Antibody variants against an RNA polymerase alpha subunit C-terminal domain-containing protein

The target was a bacterial RNA polymerase alpha subunit C-terminal domain-containing protein.

Target sequence: MKKKVSSTNRRVCSEGHIFYKSTDCPTCPVCEAAKKPIDGFLSLLSAPARRALENSGIKTAAQLAKRTEAEILQLHGMGKATIPILRSVLKSNKLSFRK

Starting Fv, numbered sequentially along each chain: VH: EVQLVESGGGLVQPGGSLRLSCAASGFTLNIAKFNWVRQAPGKGLEWVGEIGILLNYQTTHYAESVKGRFTISRDDSKNSLYLQMNSLKTEDTAVYYCARYPIGEDYGGLELDDEDPWGQGTTVTVSS VL: DIVMTQTPLSLSVTPGQPASISCKSSQSLEWSDDTYELNWVLQKPGQSPQRLIYEASNRVSGVPDRFSGSGSGTDFTLKISRVEAEDVGVYYCMQDLTINTFGQGTKLEIK

Backbone model:
């Protein structure tokens, strides 16, 4: 069986993903997509608040909903002004903070 | 004046597609929650779906009866929402309304007006 | 899905008299902080729907204060203290805690 994109454009990343690029850019689109936040709500936050959630393993609204509001507010870099934004994200997803 | 105006209704055969528009004026689609609600002839109100907008972040939810067939989207350049309806069935025949929620203080922690605009409705008829 | 049950389904009221409509949900409508995601919507004859009450008891701007909402958990009530001719139409309760669902509607008529 034989179907090909030009072999000069074919790349294999360190995770084994096969992709094709028309430029010298080494970025694997499969790996880059896996790094993006699933819900995308982290883009609403200040950098300290975003980092606080990411460092705690929170990238999705479903993950956020597993924590109490108090637990989130205690994170380093998390200000009180961020909490209403997070509540709105949860409500839009038909979720709420734990408890 | 805060207003919503629906358009795009019409007659379509079963299995067909139709796209409804909901044009907003007097406010922008920055922070808002919108519903599509329909009413079959002689029947009560039925929720179709919603879109929640927090700037560049959004969520959508759909009634089970339309999930997989209907899609809500936004076009900020036209200050409009759309309801794309595919694989239409005779039971989708209804007047379709778009409406904005009076969100209060809980949506994004932002000050929003508490107006409750509804469009005048656009009629979709799915018939052979 | 949350089922919303309204009673009565029809109501005939003399002008100036009170009216009361009950709405029961199949599960609690409480969201965070003791708020209840229950709305009352009115559709007057030949018109688009309009929301009267949100979060069980908050009147939408411009809604007359003769309309009041109350209740918690699974049991909610809309009251009209003095019915006027302009109040005719169909009243729906609607929950927006999960996917939204409407009650069957209550038709209010003037005797």
């Amino acid at each position: 069986m034989k179907k090909k994109v030009s072999s000069t454009n074919r790349r294999v990343c360190s995770e084994g993903h096969i992709f094709y690029k028309s430029t010298d850019c080494p970025t694997c689109p499969v790996c880059e997509a896996a790094k993006k936040p699933i819900d995308g709500f982290l883009s609403l936050l200040s950098a300290p608040a975003r980092r606080a959630l990411e460092n705690s393993g929170i990238k999705t609204a479903a993950q956020l909903a597993k924590r109490t509001e108090a637990e989130i507010l205690q994170l380093h870099g998390m200000g009180k002004a961020t909490i209403p934004i997070l509540r709105s994200v949860l409500k839009s997803n038909k979720l709420s903070f734990r408890k | 004046e805060v207003q919503l105006v629906e358009s795009g209704g019409g007659l379509v055969q079963p299995g067909g597609s139709l796209r409804l528009s909901c044009a907003a004026s007097g406010f922008t689609l920055n922070i808002a929650k919108f519903n599509w609600v329909r009413q079959a002839p002689g029947k009560g109100l039925e929720w179709v779906g919603e879109i929640g907008i927090l700037l560049n972040y959004q969520t959508t939810h759909y009634a089970e009866s339309v999930k997989g067939r209907f899609t809500i989207s936004r076009d900020d350049s036209k200050n409009s929402l759309y309801l794309q309806m595919n694989s239409l069935k005779t039971e989708d025949t209804a007047v379709y309304y778009c409406a904005r929620y009076p969100i209060g203080e809980d949506y994004g922690g932002l000050e929003l007006d508490d107006e409750d605009p509804w469009g005048q409705g656009t009629t979709v008829t799915v018939s052979s | 899905d949350i089922v919303m049950t309204q009673t009565p389904l029809s109501l005939s009221v003399t002008p100036g008299q009170p009216a009361s409509i009950s709405c029961k949900s199949s599960q609690s409508l409480e969201w965070s902080d003791d708020t209840y995601e229950l709305n009352w919507v009115l559709q007057k004859p030949g018109q688009s729907p309009q929301r009267l009450i949100y979060e069980a008891s908050n009147r939408v701007s411009g809604v007359p204060d003769r309309f009041s909402g109350s209740g918690s958990g699974t049991d909610f009530t809309l009251k009209i203290s003095r019915v006027e001719a302009e109040d005719v139409g169909v009243y729906y309760c609607m929950q927006d805690l999960t996917i939204n669902t409407f009650g069957q509607g209550t038709k209010l008529e003037i005797k």

All structures and binding effects here were computed, not measured.

The first mutant changed VH Leu55 to Phe and Tyr57 to Val in CDR-H2, and Gly109 to Ile in CDR-H3. It was predicted to bind far worse than the starting design, which remained the incumbent. VH Leu55 had rested against target Leu44, while VH Tyr57 had covered target Gly40, Phe41, Leu44 and Val89 and hydrogen-bonded to Asn93. The mutant could not be placed reliably, and no single replacement could be blamed.

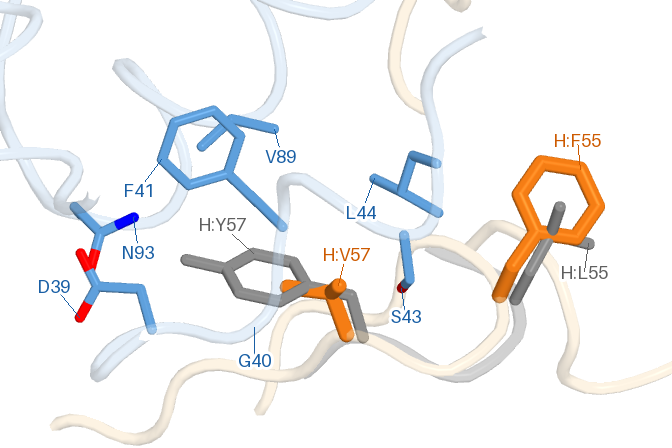
VH Tyr57 to Val and Leu55 to Phe near target Phe41, Leu44 and Asn93, with old side chains gray, new ones orange and target residues blue. Only one of the repeated predictions is pictured each time, with dashes for its possible hydrogen bonds; the text follows the consensus of the predictions, so the two can differ.

Changing VH Leu54 to Gln in CDR-H2 and VL Glu37 to Asn in CDR-L1 brought a large predicted loss. The leucine had touched target Leu44, Ser88 and Val89, and the glutamate had formed a salt bridge with target Lys91. No dependable pose emerged, but a polar amide plausibly suited the leucine's largely hydrophobic site poorly.

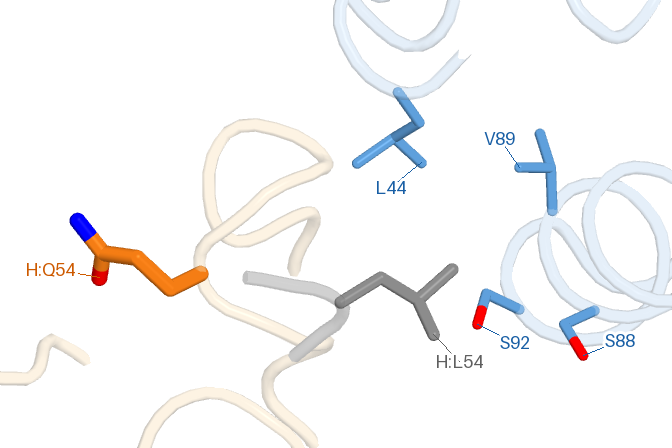
VH Leu54 to Gln near target Leu44, Ser88 and Val89.

VH Tyr57 to Glu, on its own, greatly underperformed in silico. Its binding geometry was uncertain, but exchanging an aromatic ring for a carboxylate probably sacrificed packing around target Phe41 and Leu44, where a charge would be costly to bury.

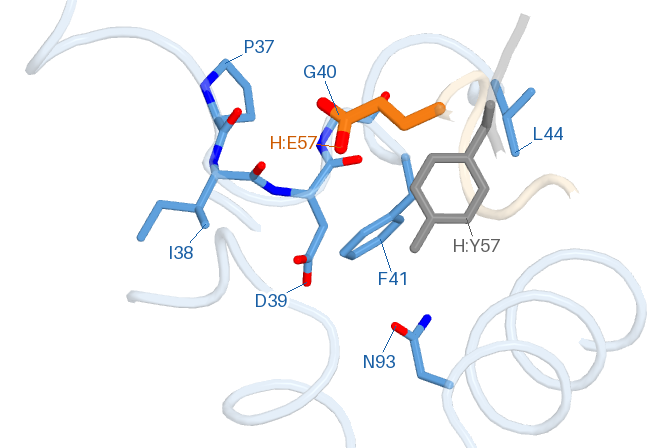
VH Tyr57 to Glu near target Phe41, Leu44 and Asn93.

The next mutant combined VH Tyr57 to Leu, VH Tyr107 to Phe in CDR-H3 and VL Trp31 to Ile in CDR-L1. Predicted affinity was far lower, with no trustworthy pose. Besides the ring at VH 57, it removed a hydroxyl from the tyrosine that had hydrogen-bonded to target Ser92, and an indole that had lain across target Arg87, Lys91 and Ser96.

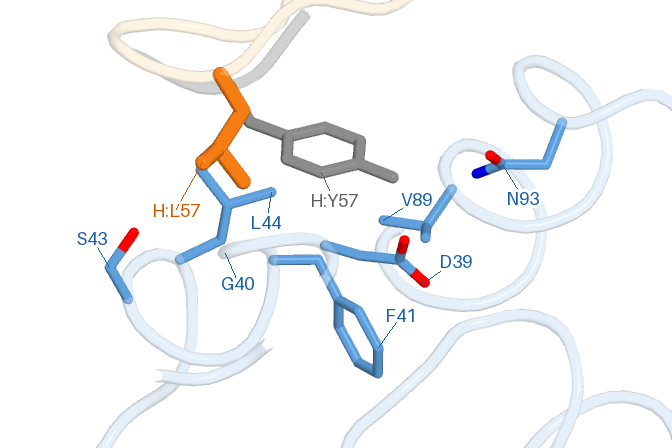
VH Tyr57 to Leu near target Phe41, Val89 and Asn93.

VH Lys33 to Glu in CDR-H1, with Asp106 to Glu and Tyr107 to Phe in CDR-H3, left predicted binding about the same. VH Glu33 turned a like-charge encounter with target Lys94 into a salt bridge, and VH Phe107 met target Leu44, Ile85 and Ser88. However, the pose shifted and VH 106 lost its backbone hydrogen bond to target Ser88, perhaps offsetting those contacts. The incumbent stayed.

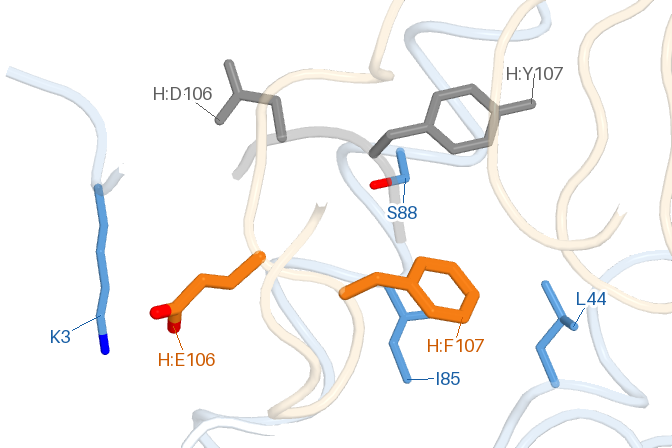
VH Tyr107 to Phe and Asp106 to Glu near target Leu44, Ile85 and Ser88.

Together, VH Asp106 to Pro and VL Glu37 to Leu were predicted to strengthen binding, and both were carried forward. The proline gave up the backbone hydrogen bond to target Ser88, while the leucine traded the salt bridge with target Lys91 for packing. Elsewhere, new contacts included a salt bridge from VL Glu30 to target Lys99. Proline can stiffen a loop and leucine can lie along a lysine's hydrocarbon stem, so either might have helped.

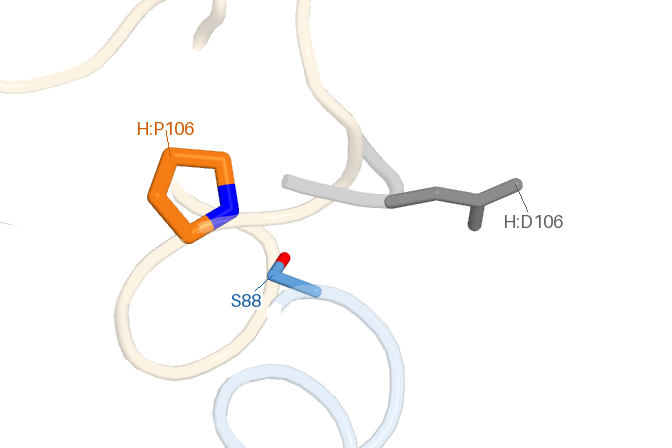
VH Asp106 to Pro near target Ser88.

A mutant with VH Glu105 to Phe in CDR-H3 and VL Thr98 to Glu in CDR-L3 underperformed the new incumbent in silico. The old residues had made backbone hydrogen bonds to target Ser88 and Lys94, respectively. Both bonds vanished as the pose moved, showing that even backbone contacts can depend on side-chain choice.

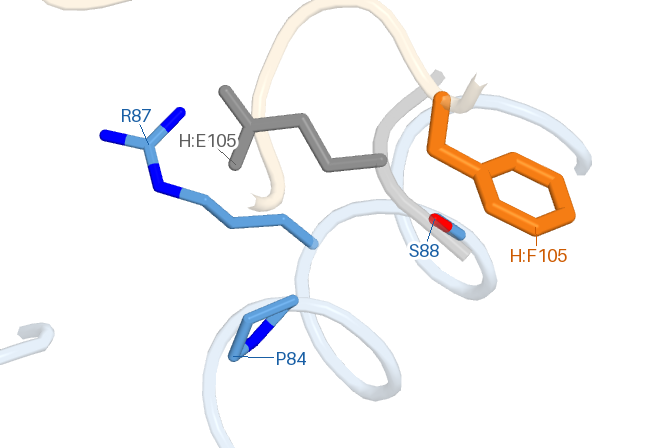
VH Glu105 to Phe near target Pro84, Arg87 and Ser88.

VH Gly52 to Asn in CDR-H2 gave a predicted gain and joined the incumbent. Glycine had only grazed target Ser92, whereas asparagine settled against it. Filling that small gap apparently outweighed losing a hydrogen bond from VH Thr59 to the same serine and the salt bridge made by VL Glu30.

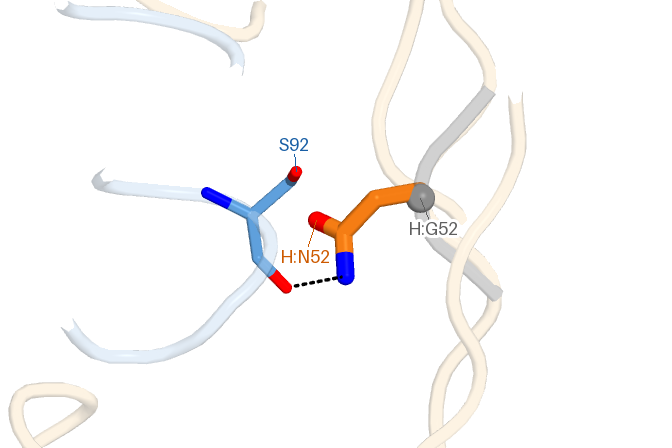
VH Gly52 to Asn near target Ser92.

VL Trp31 to Thr, paired with VL Leu97 to Trp in CDR-L3, was predicted to weaken binding. Threonine kept neither the indole's broad packing nor the hydrogen bond to the backbone of target Leu95, and VL Leu37 and Glu55 lost their hold on target Lys91. The new tryptophan merely brushed target Lys94 and Ser96, seemingly a poor substitute.

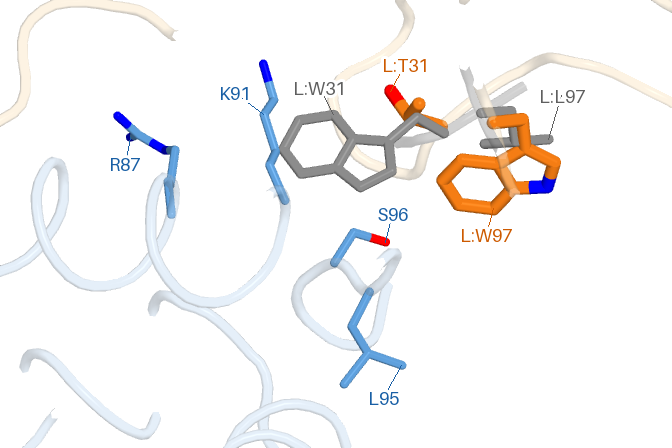
VL Trp31 to Thr and Leu97 to Trp near target Arg87, Lys91 and Ser96.

With VH Phe27 to Val in CDR-H1, plus Glu111 to Tyr and Asp113 to Phe in CDR-H3, predicted affinity was lower. None of these positions consistently touched the target before or after, so the contacts did not explain the result.

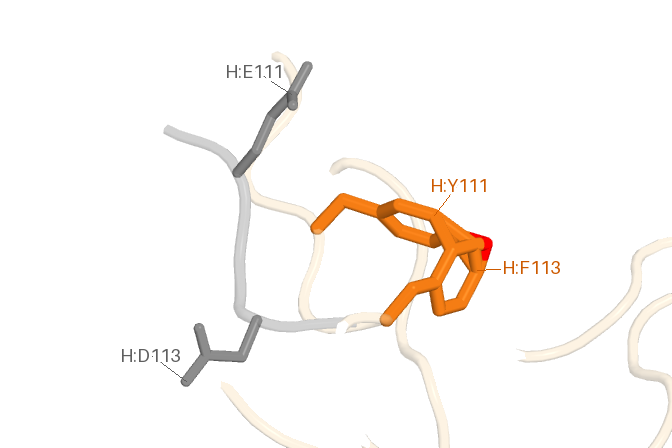
VH Glu111 to Tyr and Asp113 to Phe, with no target residue close enough to draw.

VH Tyr57 to Leu, now tried alone, produced a large predicted loss. Leucine still reached target Gly40, Phe41 and Leu44, but missed Val89 and the hydrogen bond to Asn93. Neighboring VH Leu54 and Thr59 also lost packing. Hydrophobicity alone therefore seemed insufficient without tyrosine's reach and hydroxyl.

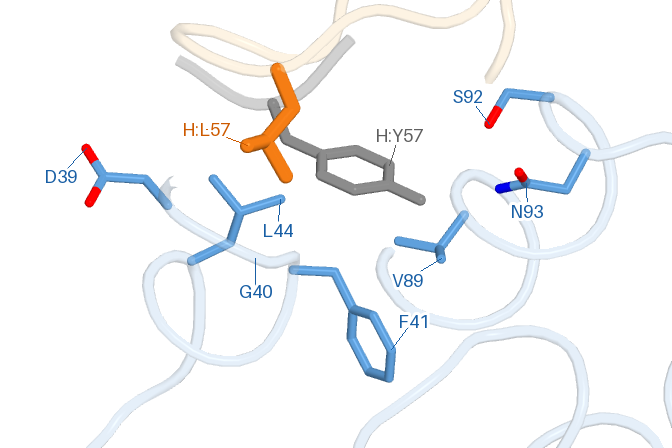
VH Tyr57 to Leu near target Phe41, Leu44, Val89 and Asn93.

Another mutant carried VH Thr28 to Gly in CDR-H1 with Asn56 to Asp and Thr59 to Tyr in CDR-H2. It was predicted to bind far worse and had no reliable pose. Of these residues, only Thr59 had been steadily engaged, touching target Ser92 and hydrogen-bonding to its backbone. A bulky ring may not have fitted there, though that replacement was not isolated.

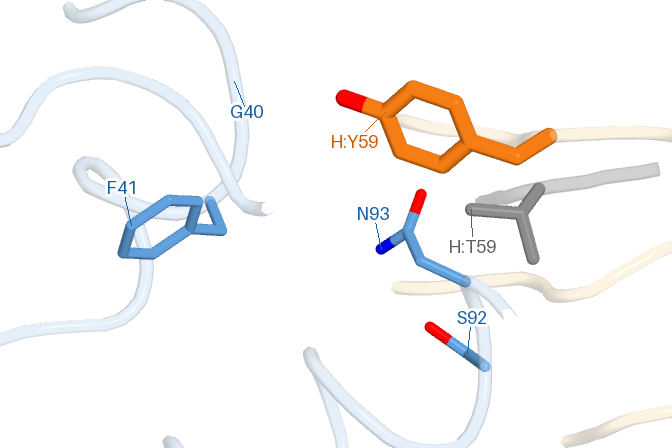
VH Thr59 to Tyr near target Ser92 and Asn93.

Combining VH Phe27 to Val with VL Leu37 to His lowered predicted affinity. Histidine hydrogen-bonded to target Lys91 where leucine had packed, but VL Glu55 lost its salt bridge to that lysine, and VL Trp31 lost its hydrogen bond to target Leu95. This may have been a poor trade, although VH Val27, also present in an earlier predicted loss, could have contributed.

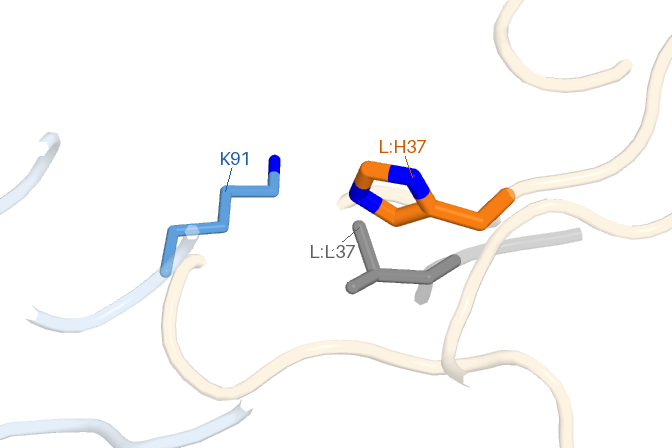
VL Leu37 to His near target Lys91.

VH Glu105 to Asp, Pro106 to Asp and Tyr107 to Phe roughly matched the incumbent in silico and were not kept. VH Asp106 leaned on target Pro84, and VH Phe107 reached target Leu44 as well as Ile85, the tyrosine's partner by this stage. The shorter VH Asp105 lacked the salt bridge that glutamate now made with target Arg87, possibly canceling any benefit.

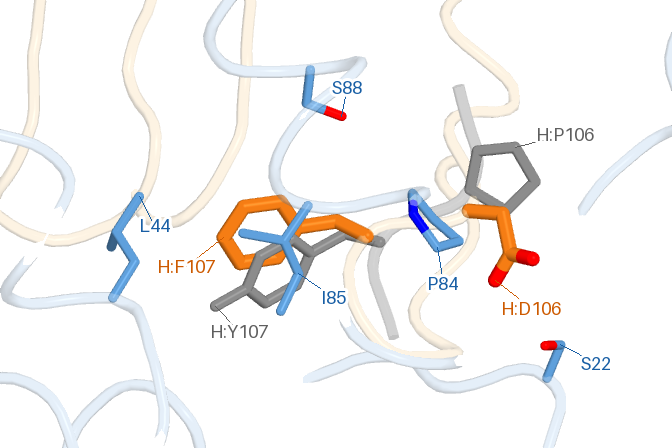
VH Tyr107 to Phe and Pro106 to Asp near target Leu44, Pro84 and Ile85.

VH Thr28 to Val, with Tyr101 to Phe and Tyr107 to Phe in CDR-H3, outperformed the incumbent in silico and replaced it. VH Phe107 spanned target Leu44 and Ile85, VH Leu54 withdrew from that leucine, and VH Pro106 settled against target Ser88. VH 28 and 101 had no lasting target contact before or after. Since Phe107 had also appeared in mutants without a predicted gain, indirect effects from these two may have mattered.

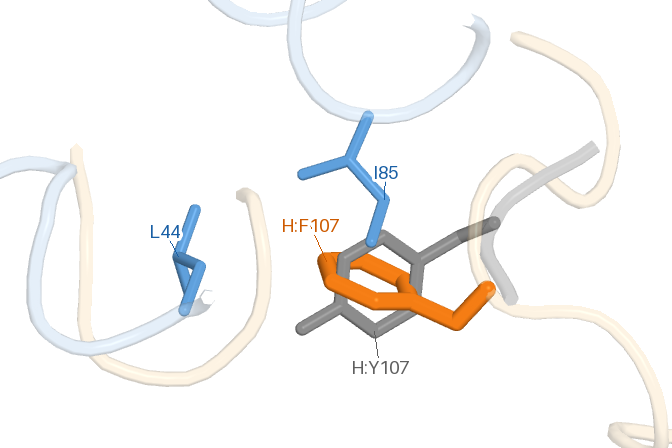
VH Tyr107 to Phe near target Leu44 and Ile85.

VH Phe107 to Trp with VL Thr98 to Ser left predicted affinity essentially unchanged, so the incumbent stood. Tryptophan retained target Leu44 and Ile85 and added packing and a hydrogen bond at Ser88, but VH Pro106 lost its contact there, suggesting an even exchange. Either residue at VL 98 only skimmed target Lys94.

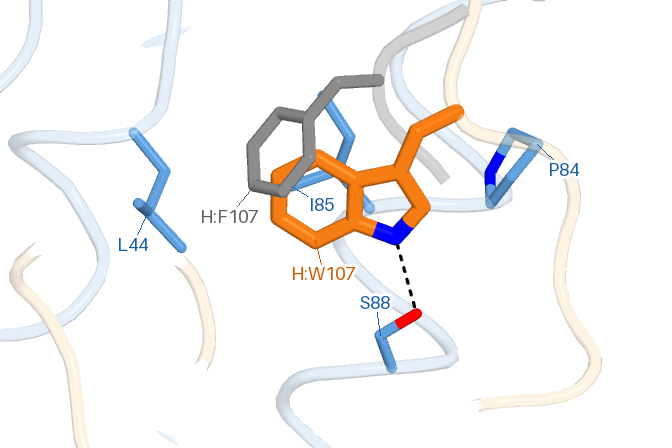
VH Phe107 to Trp near target Leu44, Ile85 and Ser88.

The best design overall carried VH Val28, Asn52, Phe101, Pro106 and Phe107, with VL Leu37. It was predicted to bind far better than the start, through a confidently modelled interface.

Final sequence: VH: EVQLVESGGGLVQPGGSLRLSCAASGFVLNIAKFNWVRQAPGKGLEWVGEINILLNYQTTHYAESVKGRFTISRDDSKNSLYLQMNSLKTEDTAVYYCARFPIGEPFGGLELDDEDPWGQGTTVTVSS VL: DIVMTQTPLSLSVTPGQPASISCKSSQSLEWSDDTYLLNWVLQKPGQSPQRLIYEASNRVSGVPDRFSGSGSGTDFTLKISRVEAEDVGVYYCMQDLTINTFGQGTKLEIK

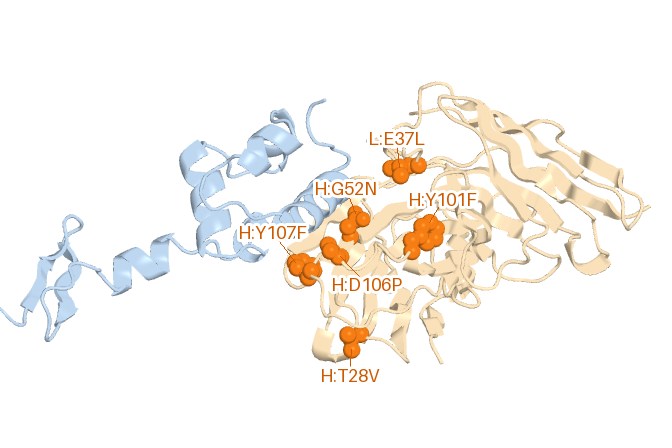
The final complex, with the target pale blue, the binder pale orange and side chains that differ from the start as orange spheres.

Against this target, the predictions favored hydrophobic cover for the helical surface around Phe41, Leu44, Ile85 and Val89. Tyrosine at VH 57, also hydrogen-bonding to target Asn93, was the clearest preference, supported by leucines at VH 54 and 55 and an aromatic ring at VH 107. Around target Ser92, they favored compact polar residues, VH Asn52 and Thr59, beside framework VH His61.

The target's basic residues were best met with both charge and packing. VH Glu50 paired with target Lys94, VL Asp33 with target Arg87 and VL Glu55 with target Lys91, a lysine also flanked by VL Trp31 and Leu37. The predictions argued most firmly against an acidic or aliphatic residue at VH 57. Less certainly, because the replacements came in combination, they disfavored a smaller side chain at VL 31 or VH 27, a polar one at VH 54 and a bulky one at VH 59.